The binder covers a largely helical surface of region 4 of Sphingopyxis sigma-70, a bacterial transcription initiation factor. Hydrophobic side chains line this surface, with acidic and basic ones among and around them. The design is a 71-residue minibinder that meets it mainly through helices 1 and 3.

Target: MRRRDLSKVSDEDAERRMRIALSKMSARQGDILFAIRFDKTPFDELAARHGITVEEVTEDFARALGIWSRCLHARLPWLVWPWL

Starting binder: NSLSKRKRRIIRLLRNVLPELQQLLQDLLEDQEEDEEDAANGGGSSSWVISFTIDIIEIVIETIENMEAQA

Structure prediction before any mutation:
Amino acid sequence: MRRRDLSKVSDEDAERRMRIALSKMSARQGDILFAIRFDKTPFDELAARHGITVEEVTEDFARALGIWSRCLHARLPWLVWPWL
Amino acid sequence: NSLSKRKRRIIRLLRNVLPELQQLLQDLLEDQEEDEEDAANGGGSSSWVISFTIDIIEIVIETIENMEAQA
Repeated sequence: MRRRDLSKVSDEDAERRMRIALSKMSARQGDILFAIRFDKTPFDELAARHGITVEEVTEDFARALGIWSRCLHARLPWLVWPWL
Repeated sequence: NSLSKRKRRIIRLLRNVLPELQQLLQDLLEDQEEDEEDAANGGGSSSWVISFTIDIIEIVIETIENMEAQA
């Protein structure tokens, strides 16, 4: 065990953190993240959907993942506090 | 050349986030193992976050490989 009293990540907690992460990213970034993960949408289709290049889609994907990862890893309440 | 700079920036972003995702997965799996006796609901345990993270890691690795292959 890495830490004593490490908070568990329940489905409800994970869902709340996901909503916070989505609020921190652009609508385009959020669409790209979810379309890739849940619909397995090809990157070129997303490029056409949003009127951007495949490189821009990939950049948005990478940045969205950074935001999501930090929200799920946050130890401090202020990073996941939705009322802020 | 400018495209090459943009590709390198994107690869760097992916390579930076990959270890964060891998650490997240490790923490999630560690947390799941400690709660082996979660009797509340098998469907309610945190499996969707683990599945989400695994699939994302695979996609990131494939994306990096694809971009590097085009270089």

All structures and binding outcomes here come from computation, and nothing has been measured. Each step edits the template, meaning the best design so far, and is judged against it.

## Step 1: L21H/V49Q/I56L

Q: Is L21H/V49Q/I56L affinity-enhancing, affinity-reducing or neutral?

A: Strongly affinity-reducing, as predicted. In the template, L21 rests on target W68, V49 on target A14, and I56 on target R37 and L65. The variant has no reliable placement. Putting polar groups at hydrophobic contacts is a plausible cause, though I56L could contribute too.

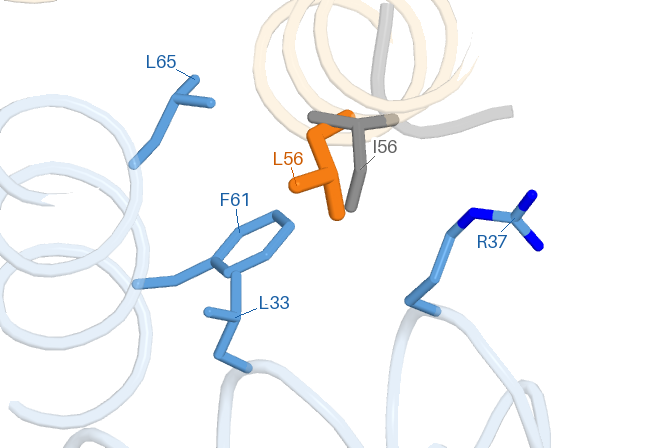
I56L near target L33, R37, F61 and L65, with the old side chain gray, the new one orange and target residues blue. Throughout, dashed lines are the polar contacts of just the one model drawn; the discussion ignores those that don't recur across predictions.

## Step 2: L13M/E34A/T63F

Q: Is binding impaired by L13M/E34A/T63F?

A: Yes, predicted binding is badly impaired. The template's L13 lies against target R63, its loop-adjacent E34 meets target M1, and its T63 grazes target F43 and T58. No dependable complex emerges, so the contacts cannot say which edit matters.

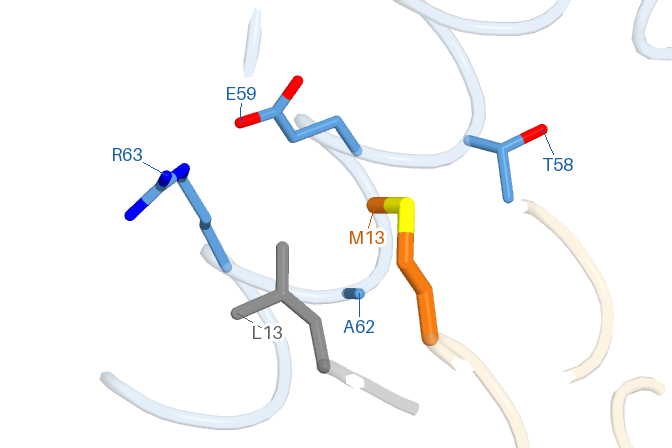
L13M near target T58, E59, A62 and R63.

## Step 3: L21R/L24R/L28F

Q: What does L21R/L24R/L28F do to binding?

A: It sharply impairs modelled binding. L21 and L24 of helix 1 cover target W68, with L24 also reaching target L72 and H73, while L28 has no lasting partner. The variant's position is uncertain, probably because charged arginines suit this greasy patch poorly.

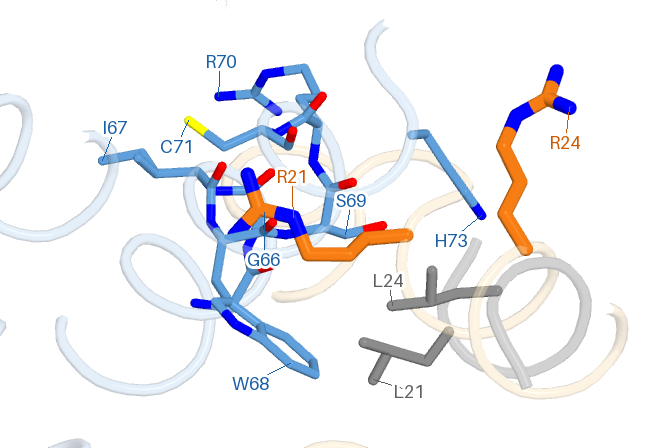
L21R/L24R laid onto the template's pose, near target L65, W68, S69 and H73.

## Step 4: Q23L/V60F/T63R

Q: How does Q23L/V60F/T63R fare against the template?

A: About equally, by prediction, though in a different pose. L23 gives up the glutamine's contact with target H73. F60 spreads over target F61, A62 and L65, where valine made only glancing contact. The binder's new R63 leans on target F43 and hydrogen-bonds to the backbone of target K40 and T41. The added contacts bring no net gain.

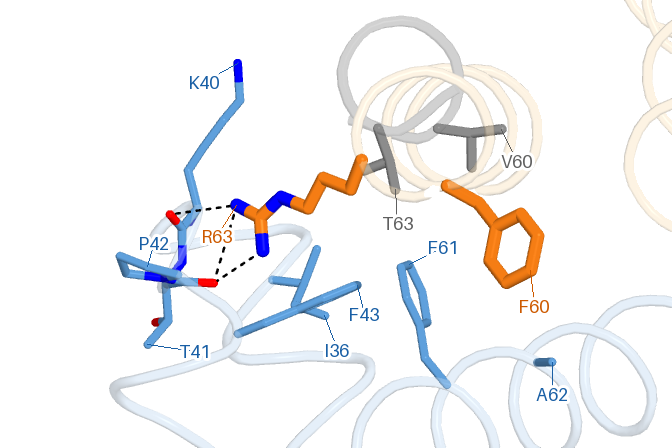
T63R and V60F near target K40, T41, F43, F61 and A62.

## Step 5: R6Y/L28F/W48F

Q: Up, down or flat: binding after R6Y/L28F/W48F?

A: Up in the prediction, and this becomes the template. R6 formed salt bridges with target E56 and E59, whereas Y6 lies along target E55 and E59 and hydrogen-bonds to the latter. F28 finds target V9.

W48 hydrogen-bonded to target D11 and touched target A14 and M18. The smaller F48 sits against target M18 and F38, while the binder's S45 takes up a backbone hydrogen bond to D11. The binder's V60 also gains target F61, and its F52 loses target M18. Phenylalanine may suit the hydrophobic spot better, but no edit can be credited alone.

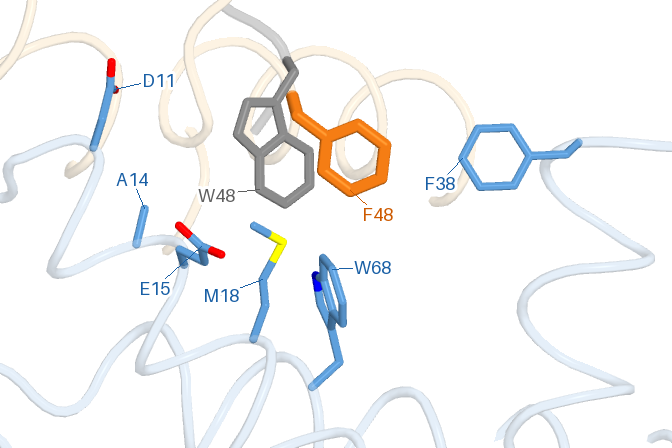
W48F near target D11, A14, M18 and F38.

## Step 6: Y6D/K7F/R9L

Q: Does Y6D/K7F/R9L favour binding or disfavour it?

A: The model strongly disfavours it. Y6, K7 and R9 face target E55 and E59, with R9 forming a salt bridge to E59. The edits remove positive charge and add an acid beside those glutamates, which may be why no convincing complex forms.

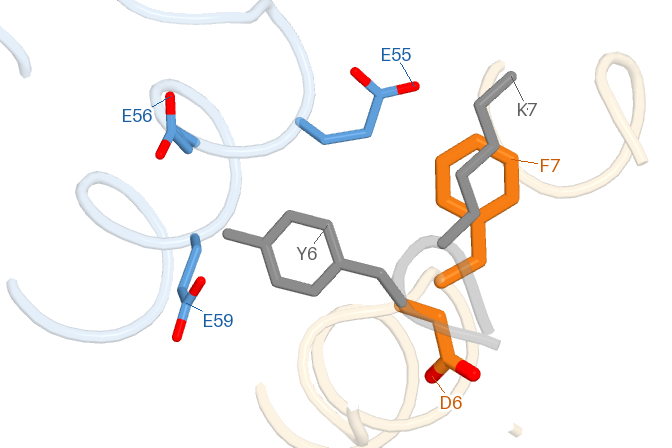
Y6D/K7F near target E55, E56 and E59.

## Step 7: V17M/S46L/D55N

Q: Would you class V17M/S46L/D55N as enhancing, reducing or neutral?

A: Reducing, with a large predicted drop. M17 keeps target L65 and adds target G66. L46 retains the backbone hydrogen bond to target D11 and touches target A14, but loses serine's side-chain bond. N55 stays against target R37 without the salt bridge. Small contacts shift elsewhere, but the lost polar pairings are the likelier cost.

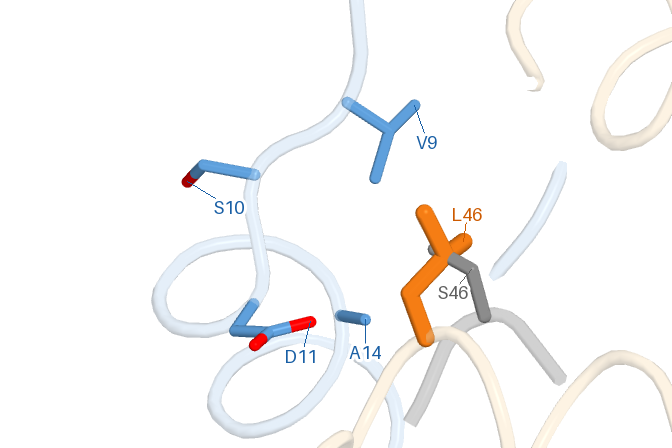
S46L near target V9, S10, D11 and A14.

## Step 8: V49I/V60L

Q: Does V49I/V60L impair binding?

A: Yes, severely, according to the model. On helix 3, V49 now sits against target M18 and L72, and V60 against target F61. Each edit adds just one carbon, yet the variant cannot be placed reliably. The contacts do not explain so large a loss.

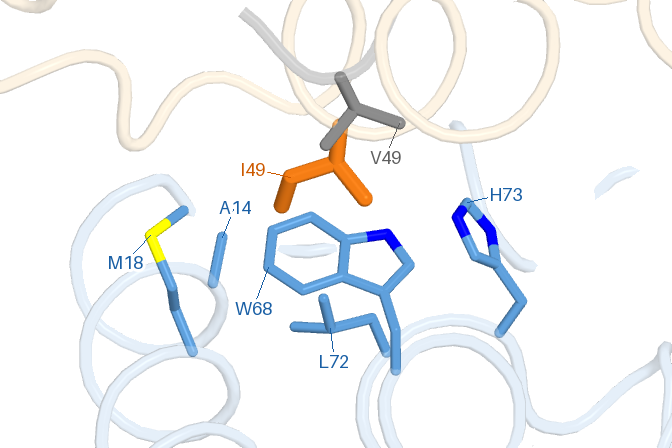
V49I near target A14, M18, W68 and L72.

## Step 9: L21E/Q23N/L24F

Q: What is the effect of L21E/Q23N/L24F on binding?

A: Predicted binding is greatly impaired. The template's L21 contacts target L65, L24 covers target L72 and H73, and Q23 only brushes H73. No trustworthy pose results. Burying glutamate is a likely penalty, and the rigid ring at 24 may add to it.

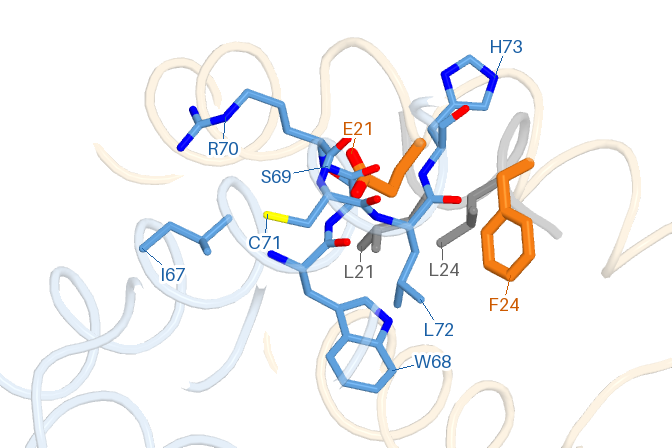
L24F and L21E laid onto the template's pose, near target W68, S69, L72 and H73.

## Step 10: V49L/I59K

Q: How does V49L/I59K compare with the template?

A: It is expected to fare about equally. L49 keeps target L72 but loses target M18. K59 retains isoleucine's partners, target I36 and F61, and reaches target F43, presumably using its long hydrocarbon stem. The binder's S51 gains a hydrogen bond to target R37. The template stays.

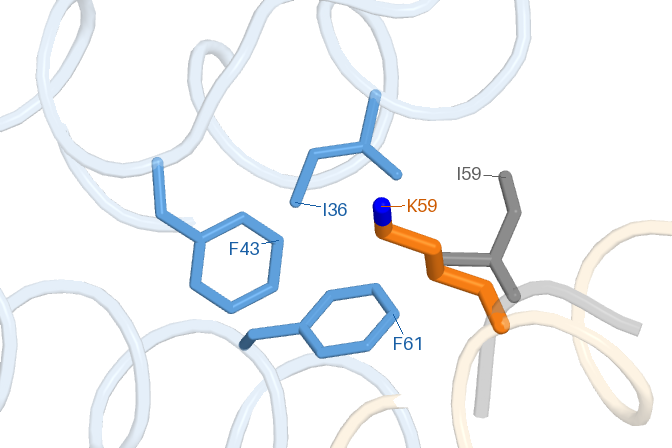
I59K near target I36, F43 and F61.

## Step 11: Y6W/V49M/I56M

Q: After Y6W/V49M/I56M, is binding up, down or flat?

A: Far down in the prediction. Y6 hydrogen-bonds to target E59, V49 meets target M18 and L72, and I56 lies against target R37, F61 and L65. The replacements are larger or longer, but with no dependable pose, any crowding is conjecture.

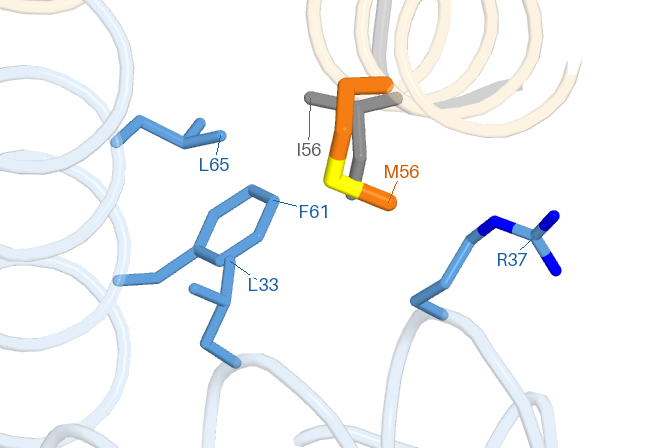
I56M near target L33, R37, F61 and L65.

## Step 12: L13A/E20P

Q: Is binding favoured or disfavoured by L13A/E20P?

A: Disfavoured, as computed. A13 loses leucine's contact with target R63 and just skims target A62. P20 loses glutamate's hydrogen bond to target S69, and proline may also distort helix 1. New contacts from the binder's L14 and D31, to target F61 and K8 respectively, do not make up the difference.

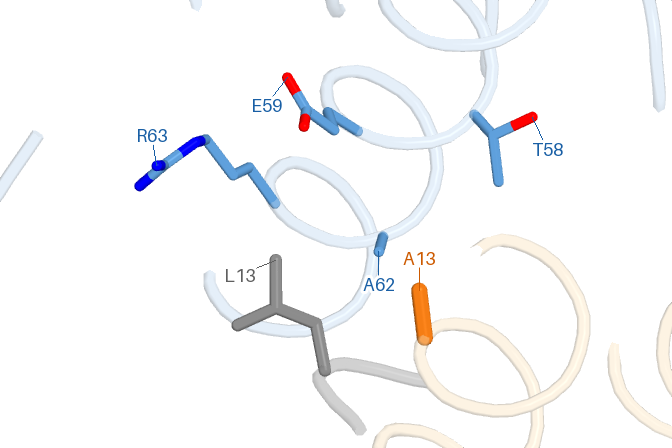
L13A near target T58, E59, A62 and R63.

## Step 13: D27E/S46Q/T63A

Q: Is D27E/S46Q/T63A affinity-enhancing, affinity-reducing or neutral?

A: Neutral, by prediction. E27 trades a hydrogen bond to target H73 for contact with target R75. Q46 keeps the backbone bond to target D11, swaps serine's side-chain bond for one to the backbone of target V9, and lies along target V9, S10 and D11. A63 lets go of target F43. Gains and losses may cancel, and the template stays.

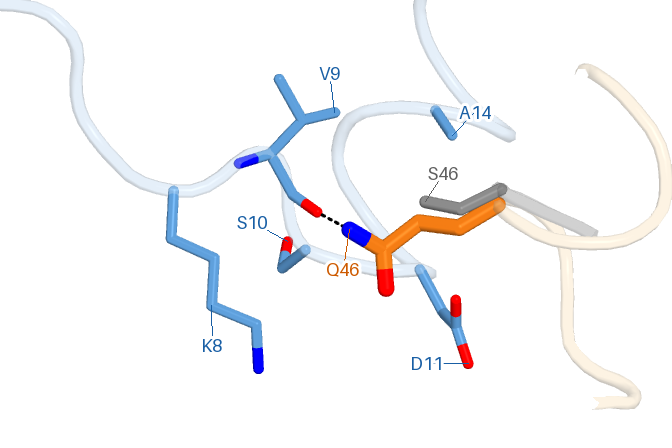
S46Q near target V9, S10, D11 and A14.

## Step 14: Y6H/N16E/S51D

Q: Is binding impaired by Y6H/N16E/S51D?

A: No, modelled binding is preserved, and the template is unchanged. H6 loses tyrosine's contacts with target E55 and E59, which suggests they are dispensable. Position 16 stays clear of the target, and D51, like serine, only grazes target R37.

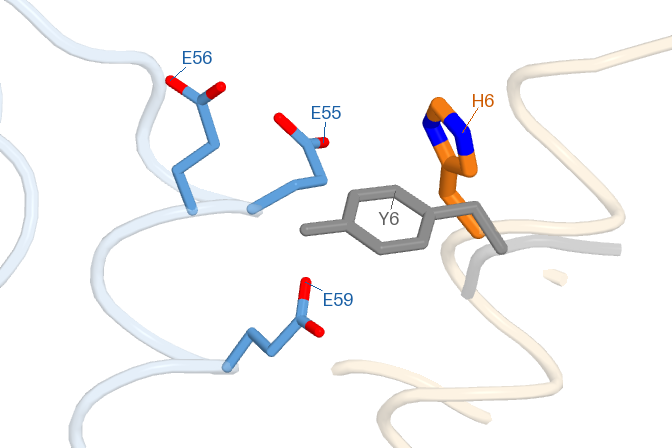
Y6H near target E55, E56 and E59.

## Step 15: L21A/D27S/F28Q

Q: What does L21A/D27S/F28Q do to binding?

A: It heavily impairs predicted binding. The edits replace L21 against target L65, D27 bonded to target H73, and F28 against target V9, and the model finds no credible arrangement. Every replacement of L21 has accompanied a large loss, suggesting that its hydrophobic bulk matters, though it is never edited alone.

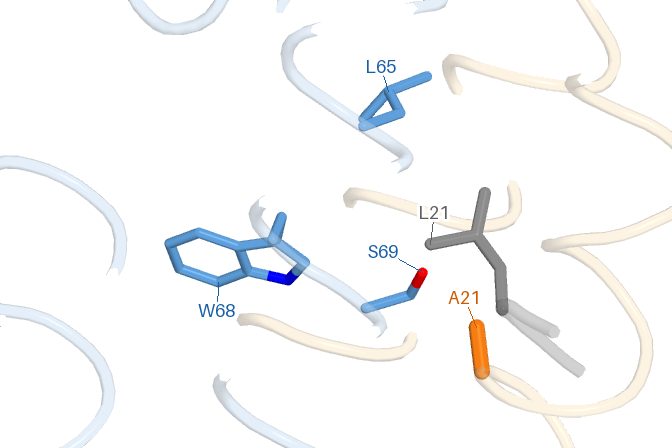
L21A laid onto the template's pose, near target L65, W68 and S69.

## Step 16: Q23D/D27R/I56M

Q: How does Q23D/D27R/I56M fare against the template?

A: It is predicted to fare better, and becomes the template. D23 hydrogen-bonds to target H73, which glutamine merely brushed. R27 gives up its own bond to H73 and skims it and target A74, so the acidic partner effectively moves one helical turn. M56 keeps isoleucine's partners, target R37, F61 and L65.

The gain comes despite the binder's S45 losing its backbone bond to target D11 and its F52 losing target F38. I56M also appears in step 11, so that loss probably depends on the accompanying edits.

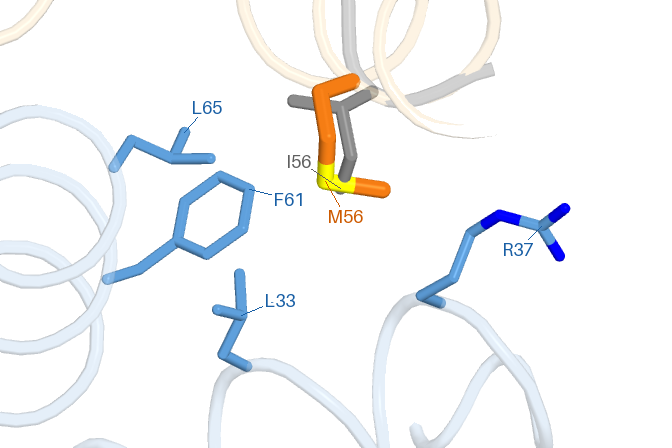
I56M near target L33, R37, F61 and L65.

## Step 17: S46Q/I59K

Q: Up, down or flat: binding after S46Q/I59K?

A: Up, as computed, and both edits are kept. S46 has only a light touch on target S10 and D11 in this template, while Q46 settles against both and makes a backbone hydrogen bond to D11. K59 again adds target F43 to target I36 and F61. Both edits appeared in neutral variants earlier, so their value seems to depend on the rest of the sequence.

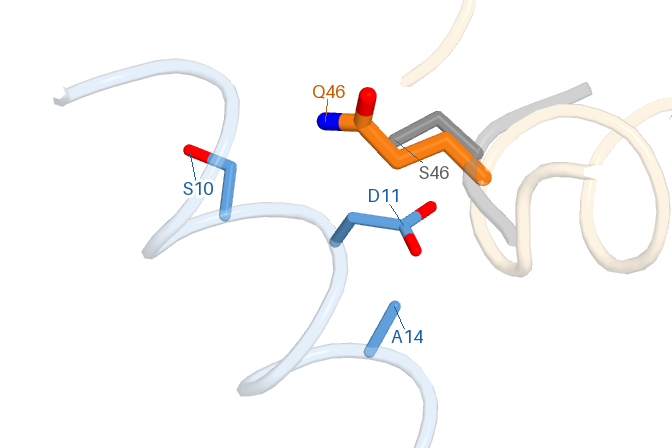
S46Q near target S10, D11 and A14.

## The resulting design

The best design overall carries R6Y/Q23D/D27R/L28F/S46Q/W48F/I56M/I59K. Its predicted binding is far better than the starting binder's, and its interface is modelled with confidence.

Final binder: NSLSKYKRRIIRLLRNVLPELQDLLQRFLEDQEEDEEDAANGGGSQSFVISFTIDMIEKVIETIENMEAQA

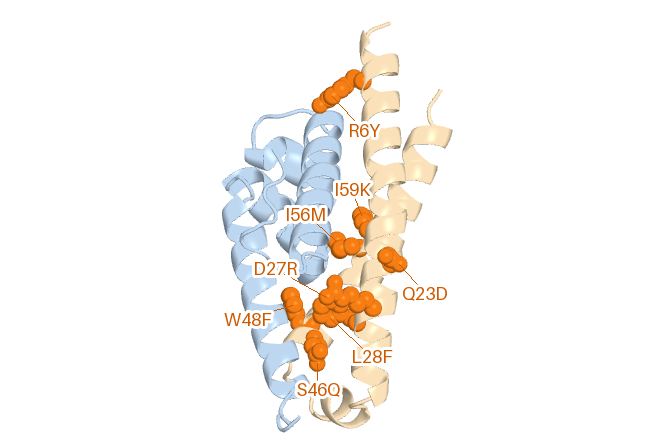
The whole final complex, with the target pale blue, the binder pale orange and side chains that differ from the start as orange spheres.

## What this target wants

The predictions favour a hydrophobic stripe along helix 1, where I10, L13, L14, V17, L21 and L24 follow the target from T58 to H73. Helix 3 supplies the other half, with aromatic F48 and F52 at target W68, valine at 49 against target M18 and L72, and M56 and V60 at target F61. Position 59 takes a long side chain, with lysine reaching target F43.

Around this core, they favour matched polar partners. The binder's K7 pairs with target E55, E20 with target S69, D23 with target H73, and D55 with target R37, while the backbone at 45 and 46 bonds to target D11.

Because edits always come in groups, the cautions are inferences. The predictions argue against polar or tiny residues at 21, arginine or phenylalanine at 24, proline within helix 1, stripping positive charge opposite target E55 and E59, and neutralising D55. Even conservative changes at 49 deserve care, since only leucine appears in a variant that holds level.